# A nanobody against an ABM domain-containing protein

The starting design is a nanobody (VHH) that lies across helices and strands of an ABM domain-containing protein from Actinomycetota. All structures and binding outcomes described here are computed predictions, not measurements.

Target sequence: MSKVYLFVAIDVKPGKREAFLEKIKVHGAHIRTEAGCESLEIFNDSQNENQVCVWEVWTNRALWDSHMTNAASAAWQKIAVEYVNGEKITVMNSI

Starting nanobody: QVQLVESGGALVQPGGSLRLSCAASGFTFSDSIVRWYRQAPGKEREWVATIASSSGATAYEDSVKGRFTISRDDARNTVYLQMNSLKPEDTAVYYCAKIDLDTGSPDGWQSWGQGTQVTVSS

Modelled complex:
Amino acid sequence: MSKVYLFVAIDVKPGKREAFLEKIKVHGAHIRTEAGCESLEIFNDSQNENQVCVWEVWTNRALWDSHMTNAASAAWQKIAVEYVNGEKITVMNSI
Amino acid sequence: QVQLVESGGALVQPGGSLRLSCAASGFTFSDSIVRWYRQAPGKEREWVATIASSSGATAYEDSVKGRFTISRDDARNTVYLQMNSLKPEDTAVYYCAKIDLDTGSPDGWQSWGQGTQVTVSS
Repeated sequence: MSKVYLFVAIDVKPGKREAFLEKIKVHGAHIRTEAGCESLEIFNDSQNENQVCVWEVWTNRALWDSHMTNAASAAWQKIAVEYVNGEKITVMNSI
Repeated sequence: QVQLVESGGALVQPGGSLRLSCAASGFTFSDSIVRWYRQAPGKEREWVATIASSSGATAYEDSVKGRFTISRDDARNTVYLQMNSLKPEDTAVYYCAKIDLDTGSPDGWQSWGQGTQVTVSS
């Protein structure tokens, strides 16, 4: 099975950074308990504090797909639009 | 160039049905996670539904669950949103967005289509 490696760049709305950080830390802690989540690390961009980045490793695509459509992700998507202008997910291969 | 084009929006009466389409050019949906969003006048954009690429698993916002169905037709490279039992509060511009998986999208961010207007009124 091929692991899924993700780099997520999140553009946080001006004035929303502190509230967003509190929420994504809680959300991230929950994700780390989900089946297939092997690693999840949250970062700020050092030169743009409204850009939050996430590094994720998942056991396989099926488990990542399950994460993206589960109840916790649905709850997150419902509130994330209040804090986030957009996100980019880059799916990467190991070399 | 990667583009998403929404279509199928119309004026309908309460209780009516519509099917929205999200057609892709410049990439295939086969490995994409796709979401529908909507934005009513004067309100923030809100999440409506998600379809996963490999499993076809779906998720819905609570207010549309049981009324809306997201689906994918890989042969037509199109994602659909079937909307039944439409209500006035469903009035919005509807957008599809691809989670940017394994693509060289020039804008590098979650791509928003132009949207398609759905109006539910008697």

Numbering runs sequentially along each chain and follows no antibody scheme.

On the target's helices, the nanobody's CDR1 meets Arg61, Trp64, Met68 and Gln77, while CDR2 meets Arg61, Asp65 and Thr69. The framework takes part too, with binder Trp47 resting against target Ala74 and Gln77. CDR3 covers the strands, where binder Trp109 spreads over target Ala9 to Asp11 and Gly86 to Lys88.

Each candidate is made from, and compared with, the parent sequence, meaning the best design so far.

## CDR2 beside target Thr69

The first candidate changes binder Ala57 to Arg, and predicted binding is essentially unchanged. Alanine touches only target Thr69, whereas the longer arginine also reaches Ser66 and hydrogen bonds to it. Meanwhile, binder Ser53 loses its hydrogen bond to target Arg61, so gain and loss may cancel. The parent sequence keeps alanine.

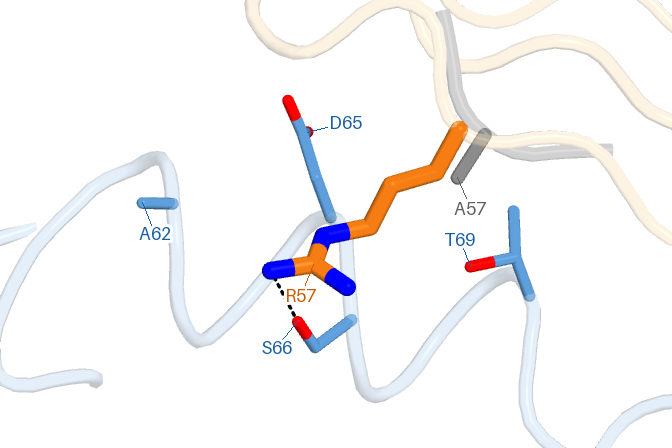
Binder Ala57 to Arg, with the old side chain in gray, the new one in orange, and target Ala62, Asp65, Ser66 and Thr69 in blue. Only one of the repeated predictions is pictured each time, with dashes for its possible hydrogen bonds; the text follows the consensus of the predictions, so the two can differ.

## CDR3 near target Lys88 and Ile89

Changing binder Asp100 to Arg together with Gly108 to Leu reduces predicted binding. Asp100 only grazes target Ile89, while the arginine lies against target Lys88, bringing two positive charges together. Leu108 finds no lasting partner, and the salt bridge from binder Glu44 to target Lys13 disappears. Repulsion is a plausible cost, but the two changes cannot be separated, and neither is kept.

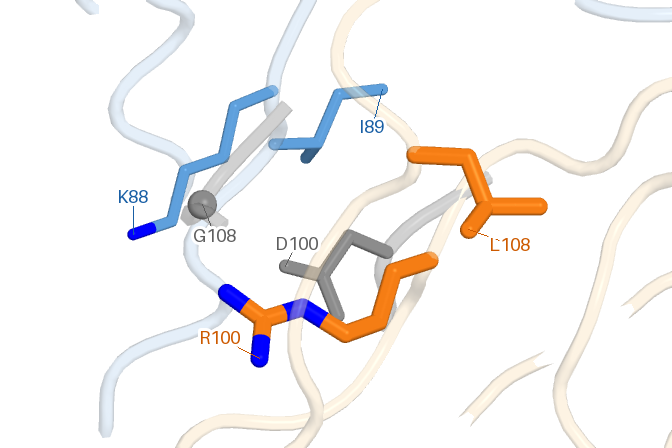
Binder Asp100 to Arg and Gly108 to Leu, with target Lys88 and Ile89.

With binder Asp100 changed to Asn alone, predicted binding is also reduced. Asparagine keeps roughly the same shape without the charge, and both residues merely brush target Ile89. The contacts do not explain the loss, and Asp100 stays.

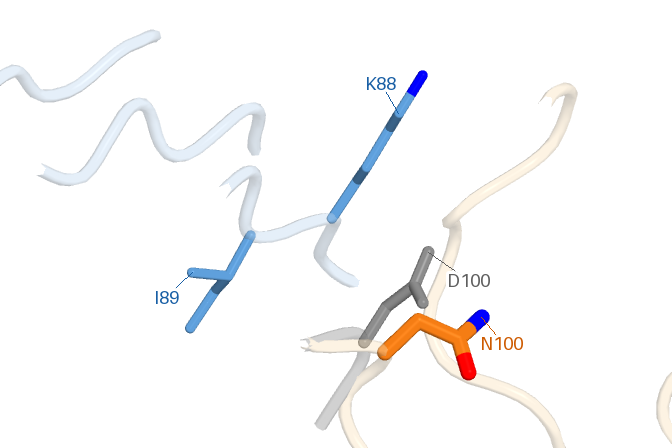
Binder Asp100 to Asn beside target Lys88 and Ile89.

## CDR1 and CDR2 along the helices

The next candidate changes binder Arg35 to Thr, and predicted binding is greatly reduced. In the parent sequence, this arginine lies against target Gln77, hydrogen bonds to it and forms a salt bridge with target Glu87, linking a helix to a strand. A short, neutral threonine probably cannot do the same, although the candidate has no reliable placement on the target to inspect. Arg35 is retained.

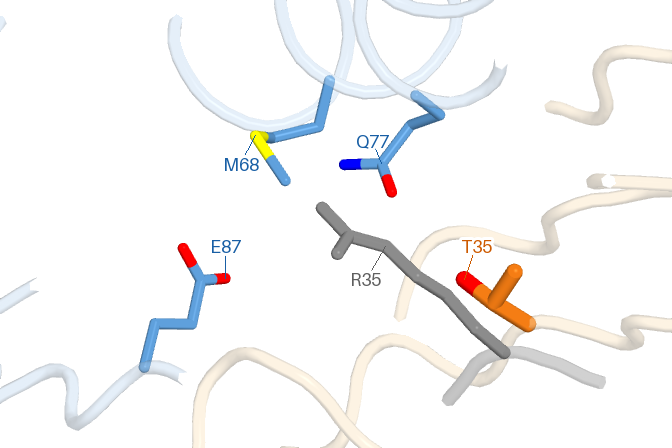
Binder Arg35 to Thr, with target Met68, Gln77 and Glu87.

Predicted binding is reduced when binder Ala59 changes to Asn. The alanine's methyl group sits against target Thr69, a spot that may not accommodate a larger, polar amide. The new complex is too uncertain to confirm this, and the change is dropped.

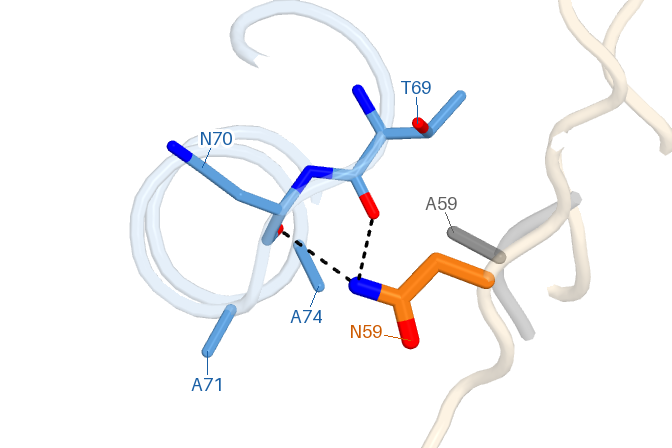
Binder Ala59 to Asn near target Thr69, Asn70, Ala71 and Ala74.

Pairing binder Ser53 to Arg with Gly108 to Ala reduces predicted binding. Ser53 hydrogen bonds to target Arg61, which an arginine could repel. Gly108 hardly touches the target, but glycine may give CDR3 useful backbone freedom. With no dependable pose, either explanation remains open, and the parent sequence stands.

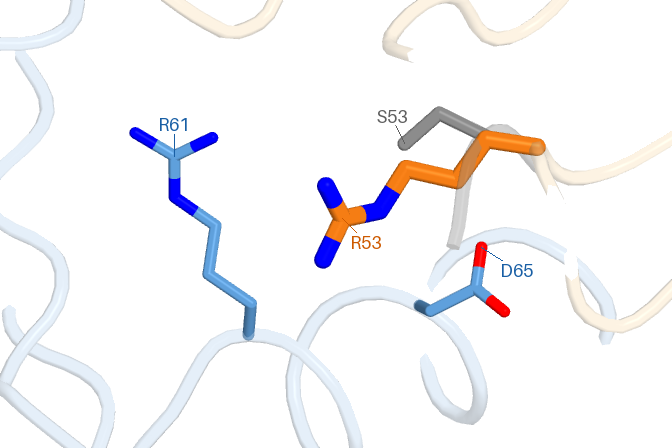
Binder Ser53 to Arg, with target Arg61 and Asp65.

## CDR2 and CDR3 around target Arg61, Asp65 and Val91

Changing binder Ser54 to Arg together with Asp102 to Asn greatly improves predicted binding. Ser54 hydrogen bonds to target Asp65, whereas Arg54 gives up those bonds and lies against target Arg61 despite their like charges. Asp102 rests on target Val91, which Asn102 only skims. Elsewhere, binder Arg45, Ser55 and Ile99 gain contacts with target Val81, Asp65 and Glu87, respectively, while some CDR1 contacts and the salt bridge to target Lys13 are lost.

These contacts do not readily explain so large a gain. One possibility is that removing a charge beside the nonpolar Val91 lowers the cost of shedding water, but this candidate alone cannot assign credit. Both changes enter the parent sequence.

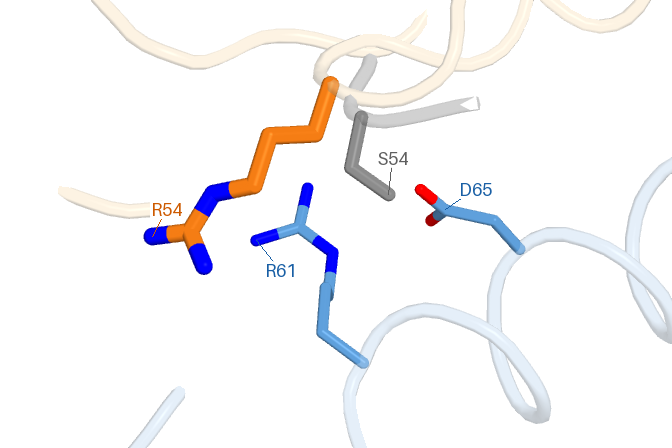
Binder Ser54 to Arg beside target Arg61 and Asp65.

When binder Ala52 changes to Leu, predicted binding is improved. Alanine reaches only target Asp65, while leucine keeps that contact and extends to Met68 and Thr69. Covering more of the helix with a nonpolar side chain, particularly at the methionine, appears to outweigh the contacts lost by binder Arg45 and Ser55. Leu52 is carried forward.

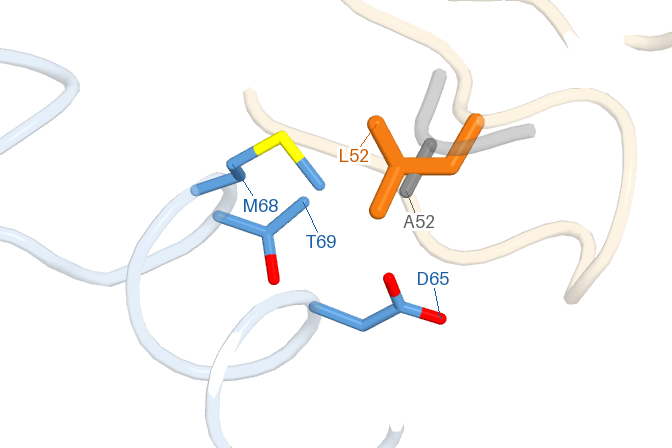
Binder Ala52 to Leu, with target Asp65, Met68 and Thr69.

## The three loops across helices and strands

A candidate combining binder Arg35 to Gln with Ala57 to Tyr shows greatly reduced predicted binding. In the parent sequence, Arg35 lies along target Gln77 and Ala57 lightly touches target Thr69. Neither replacement holds a steady contact, the nanobody shifts, and binder Leu101 leaves target Val91. This fits a need for arginine at position 35, though the bulky tyrosine may contribute. Both changes are discarded.

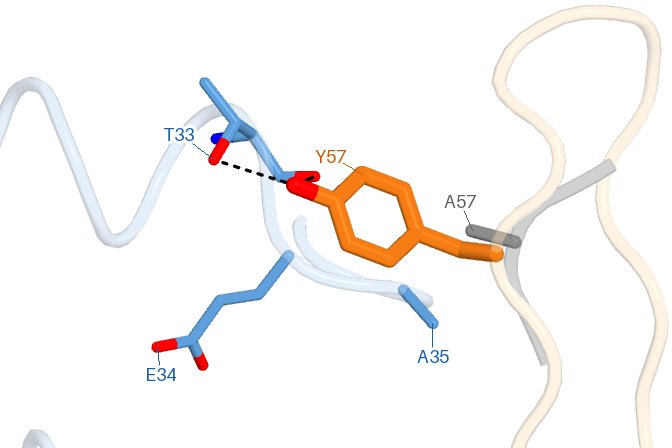
Binder Ala57 to Tyr, with the old binder laid onto the new pose and target Thr33, Glu34 and Ala35 drawn.

Changing binder Leu101 to Trp leaves predicted binding about the same. Both side chains cover the hydrophobic patch formed by target Trp64, Ile89 and Val91. Some packing is gained elsewhere, while binder Ser55 loses a hydrogen bond to target Asp65. The larger ring seems to add little to what leucine supplies, and Leu101 stays.

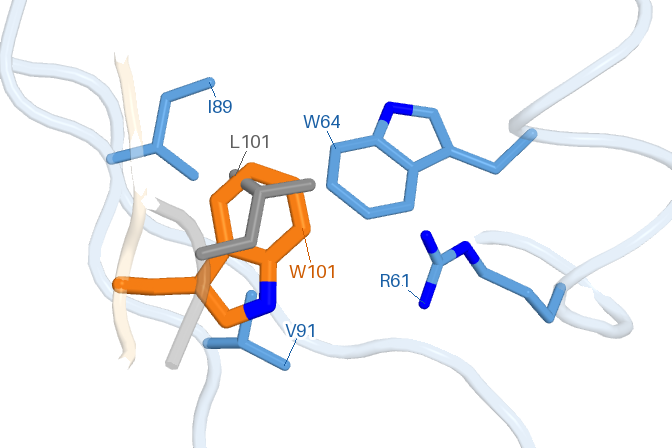
Binder Leu101 to Trp among target Arg61, Trp64, Ile89 and Val91.

Binder Asp31 to Tyr, made together with Trp109 to Glu, sharply reduces predicted binding. In the current parent sequence, Asp31 forms a salt bridge with target Arg61, which the neutral tyrosine scarcely touches. Trp109 covers target Ala9, Asp11, Gly86, Glu87 and Lys88, and glutamate retains only Lys88. A small acidic side chain is probably a poor substitute for a broad ring on a surface that already carries acids. Either loss could matter, and new contacts from binder Arg35 and Asp107 do not compensate. The pair is set aside.

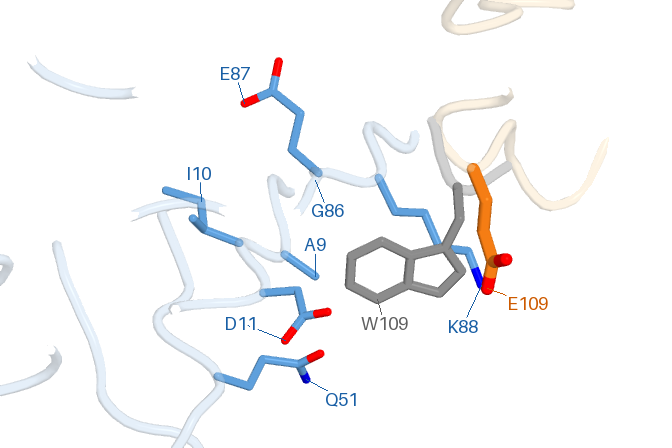
Binder Trp109 to Glu, with target Ala9 to Asp11, Gln51 and Gly86 to Lys88.

With binder Asp31 changed to Ile and Gln110 to Glu, predicted binding is again greatly reduced. Isoleucine cannot form the salt bridge to target Arg61. Gln110 rests on target Gly86 and makes a backbone-to-backbone hydrogen bond with target Glu87, but Glu110 holds neither contact. Its negative charge may be repelled by Glu87, which would show how a side chain can disturb a backbone bond. The share of each change is unknown, and neither is adopted.

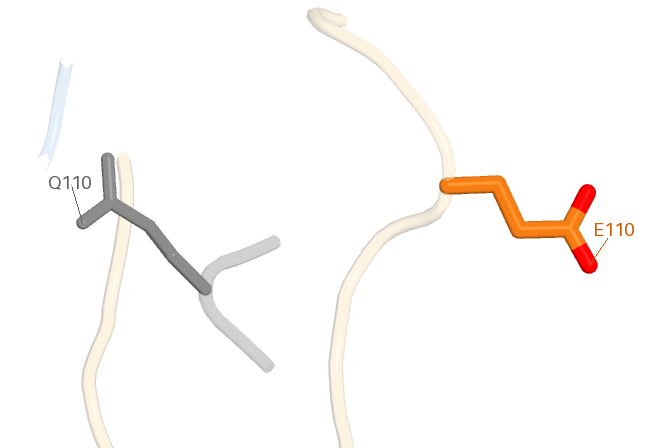
Binder Gln110 to Glu, with the old binder laid onto the new pose and no target residue near enough to draw.

## Around target Arg61 and Trp64

Changing binder Arg54 back to Ser leaves predicted binding essentially unchanged. Serine removes the positive charge next to target Arg61 and hydrogen bonds to both Arg61 and Asp65, yet brings no clear advantage. Since arginine is dispensable here, Asp102 to Asn is the likelier source of the earlier large gain, although Leu52 is now present as well. The parent sequence keeps Arg54.

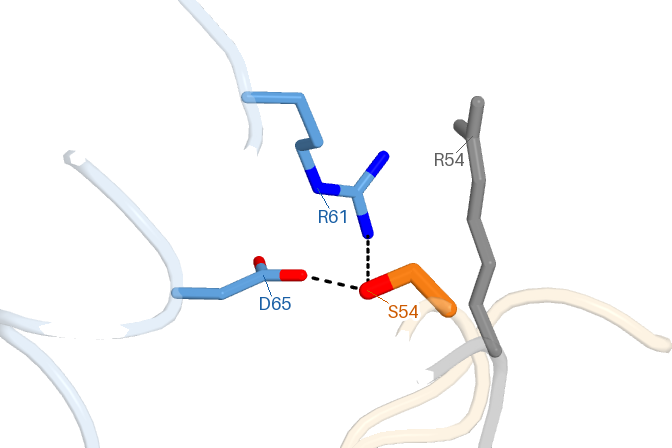
Binder Arg54 to Ser, with target Arg61 and Asp65.

The change of binder Leu101 to Met makes no appreciable difference to predicted binding. Flexible methionine touches the same target residues as leucine: Trp64, Ile89 and Val91. Taken with the tryptophan result, this suggests that the patch accepts hydrophobic side chains of quite different shapes. Leucine remains.

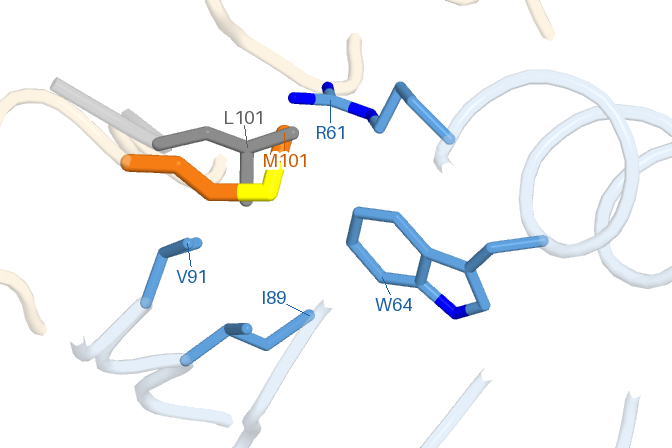
Binder Leu101 to Met near target Arg61, Trp64, Ile89 and Val91.

## The helical face and the strand at target Glu87

Combining binder Leu52 to Phe with Gln110 to Arg greatly reduces predicted binding. Phenylalanine keeps leucine's partners and adds target Trp64, but binder Ile33 loses contact with target Met68, perhaps through crowding. Arg110 gives up both the packing on target Gly86 and the backbone bond to Glu87. Replacements of either charge have now lost these contacts, so repulsion alone is an unlikely explanation. Each came with a second change, however, which leaves the cause unsettled. The parent sequence is retained.

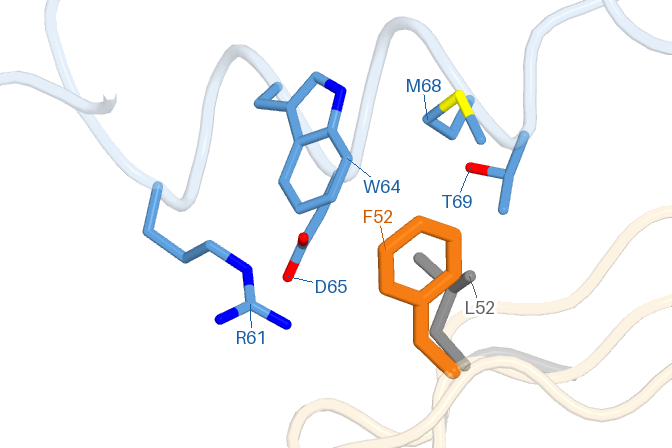
Binder Leu52 to Phe, with target Arg61, Trp64, Asp65, Met68 and Thr69.

For binder Arg35 to Gln together with Gly108 to Glu, predicted binding is greatly reduced. No trustworthy pose emerges, so only the old contacts offer clues. Glutamine may fail to replace arginine against target Gln77, and glutamate adds bulk and negative charge where glycine just brushes target Glu87, Lys88 and Ile89. Neither change is kept.

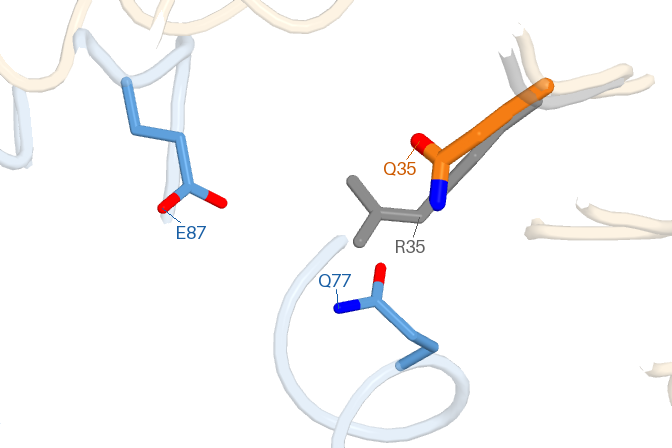
Binder Arg35 to Gln, with the candidate laid onto the earlier design's pose beside target Gln77 and Glu87.

Changing binder Arg54 to Ser along with Ala57 to Arg leaves predicted binding about level. Ser54 replaces the like-charge pairing with a hydrogen bond to target Arg61, and Arg57 reaches Asp65, Ser66 and Thr69 on the target, where alanine barely meets Thr69. As when each change was made alone, added contacts bring no clear benefit, and the parent sequence stands.

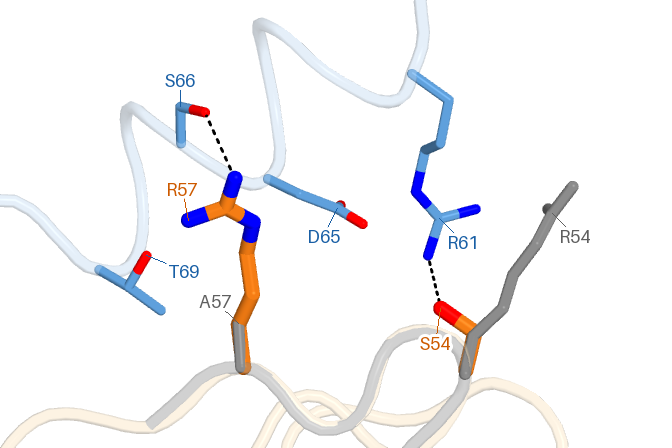
Binder Arg54 to Ser and Ala57 to Arg, with target Arg61, Asp65, Ser66 and Thr69.

## The whole interface

The best design carries Ala52 to Leu, Ser54 to Arg and Asp102 to Asn. Its predicted binding is greatly improved over the start, and its interface is modelled with confidence.

Final nanobody: QVQLVESGGALVQPGGSLRLSCAASGFTFSDSIVRWYRQAPGKEREWVATILSRSGATAYEDSVKGRFTISRDDARNTVYLQMNSLKPEDTAVYYCAKIDLNTGSPDGWQSWGQGTQVTVSS

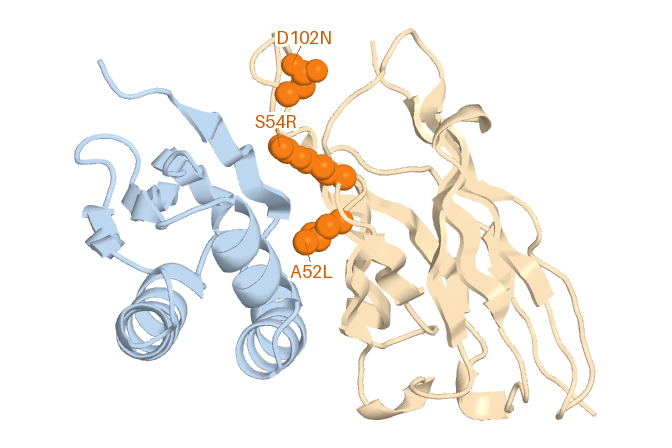
The final complex, with the target in pale blue, the binder in pale orange, and the changed side chains Leu52, Arg54 and Asn102 as orange spheres.

On the target's helices, the predictions favor a medium-sized hydrophobic side chain at binder position 52, with leucine spanning target Asp65, Met68 and Thr69. They also favor the long Arg35 against target Gln77 and the small Ala59 against target Thr69. Binder positions 54 and 57 are more tolerant, accepting serine or arginine and alanine or arginine, respectively.

Toward the strands, the predictions favor a hydrophobic residue at binder position 101 over target Trp64, Ile89 and Val91, flanked by Asp100 and, by inference, a neutral Asn102. Paired changes give less direct support for keeping binder Asp31 opposite target Arg61, the broad Trp109 across the strands, and Gln110 at the backbone of target Glu87.

The changes to avoid, on these predictions, are shortening Arg35, putting a larger polar residue in place of Ala59, and removing the negative charge of Asp100. Charged residues at binder positions 109 and 110 and replacements for Gly108 also call for caution, though each was tried only alongside another change.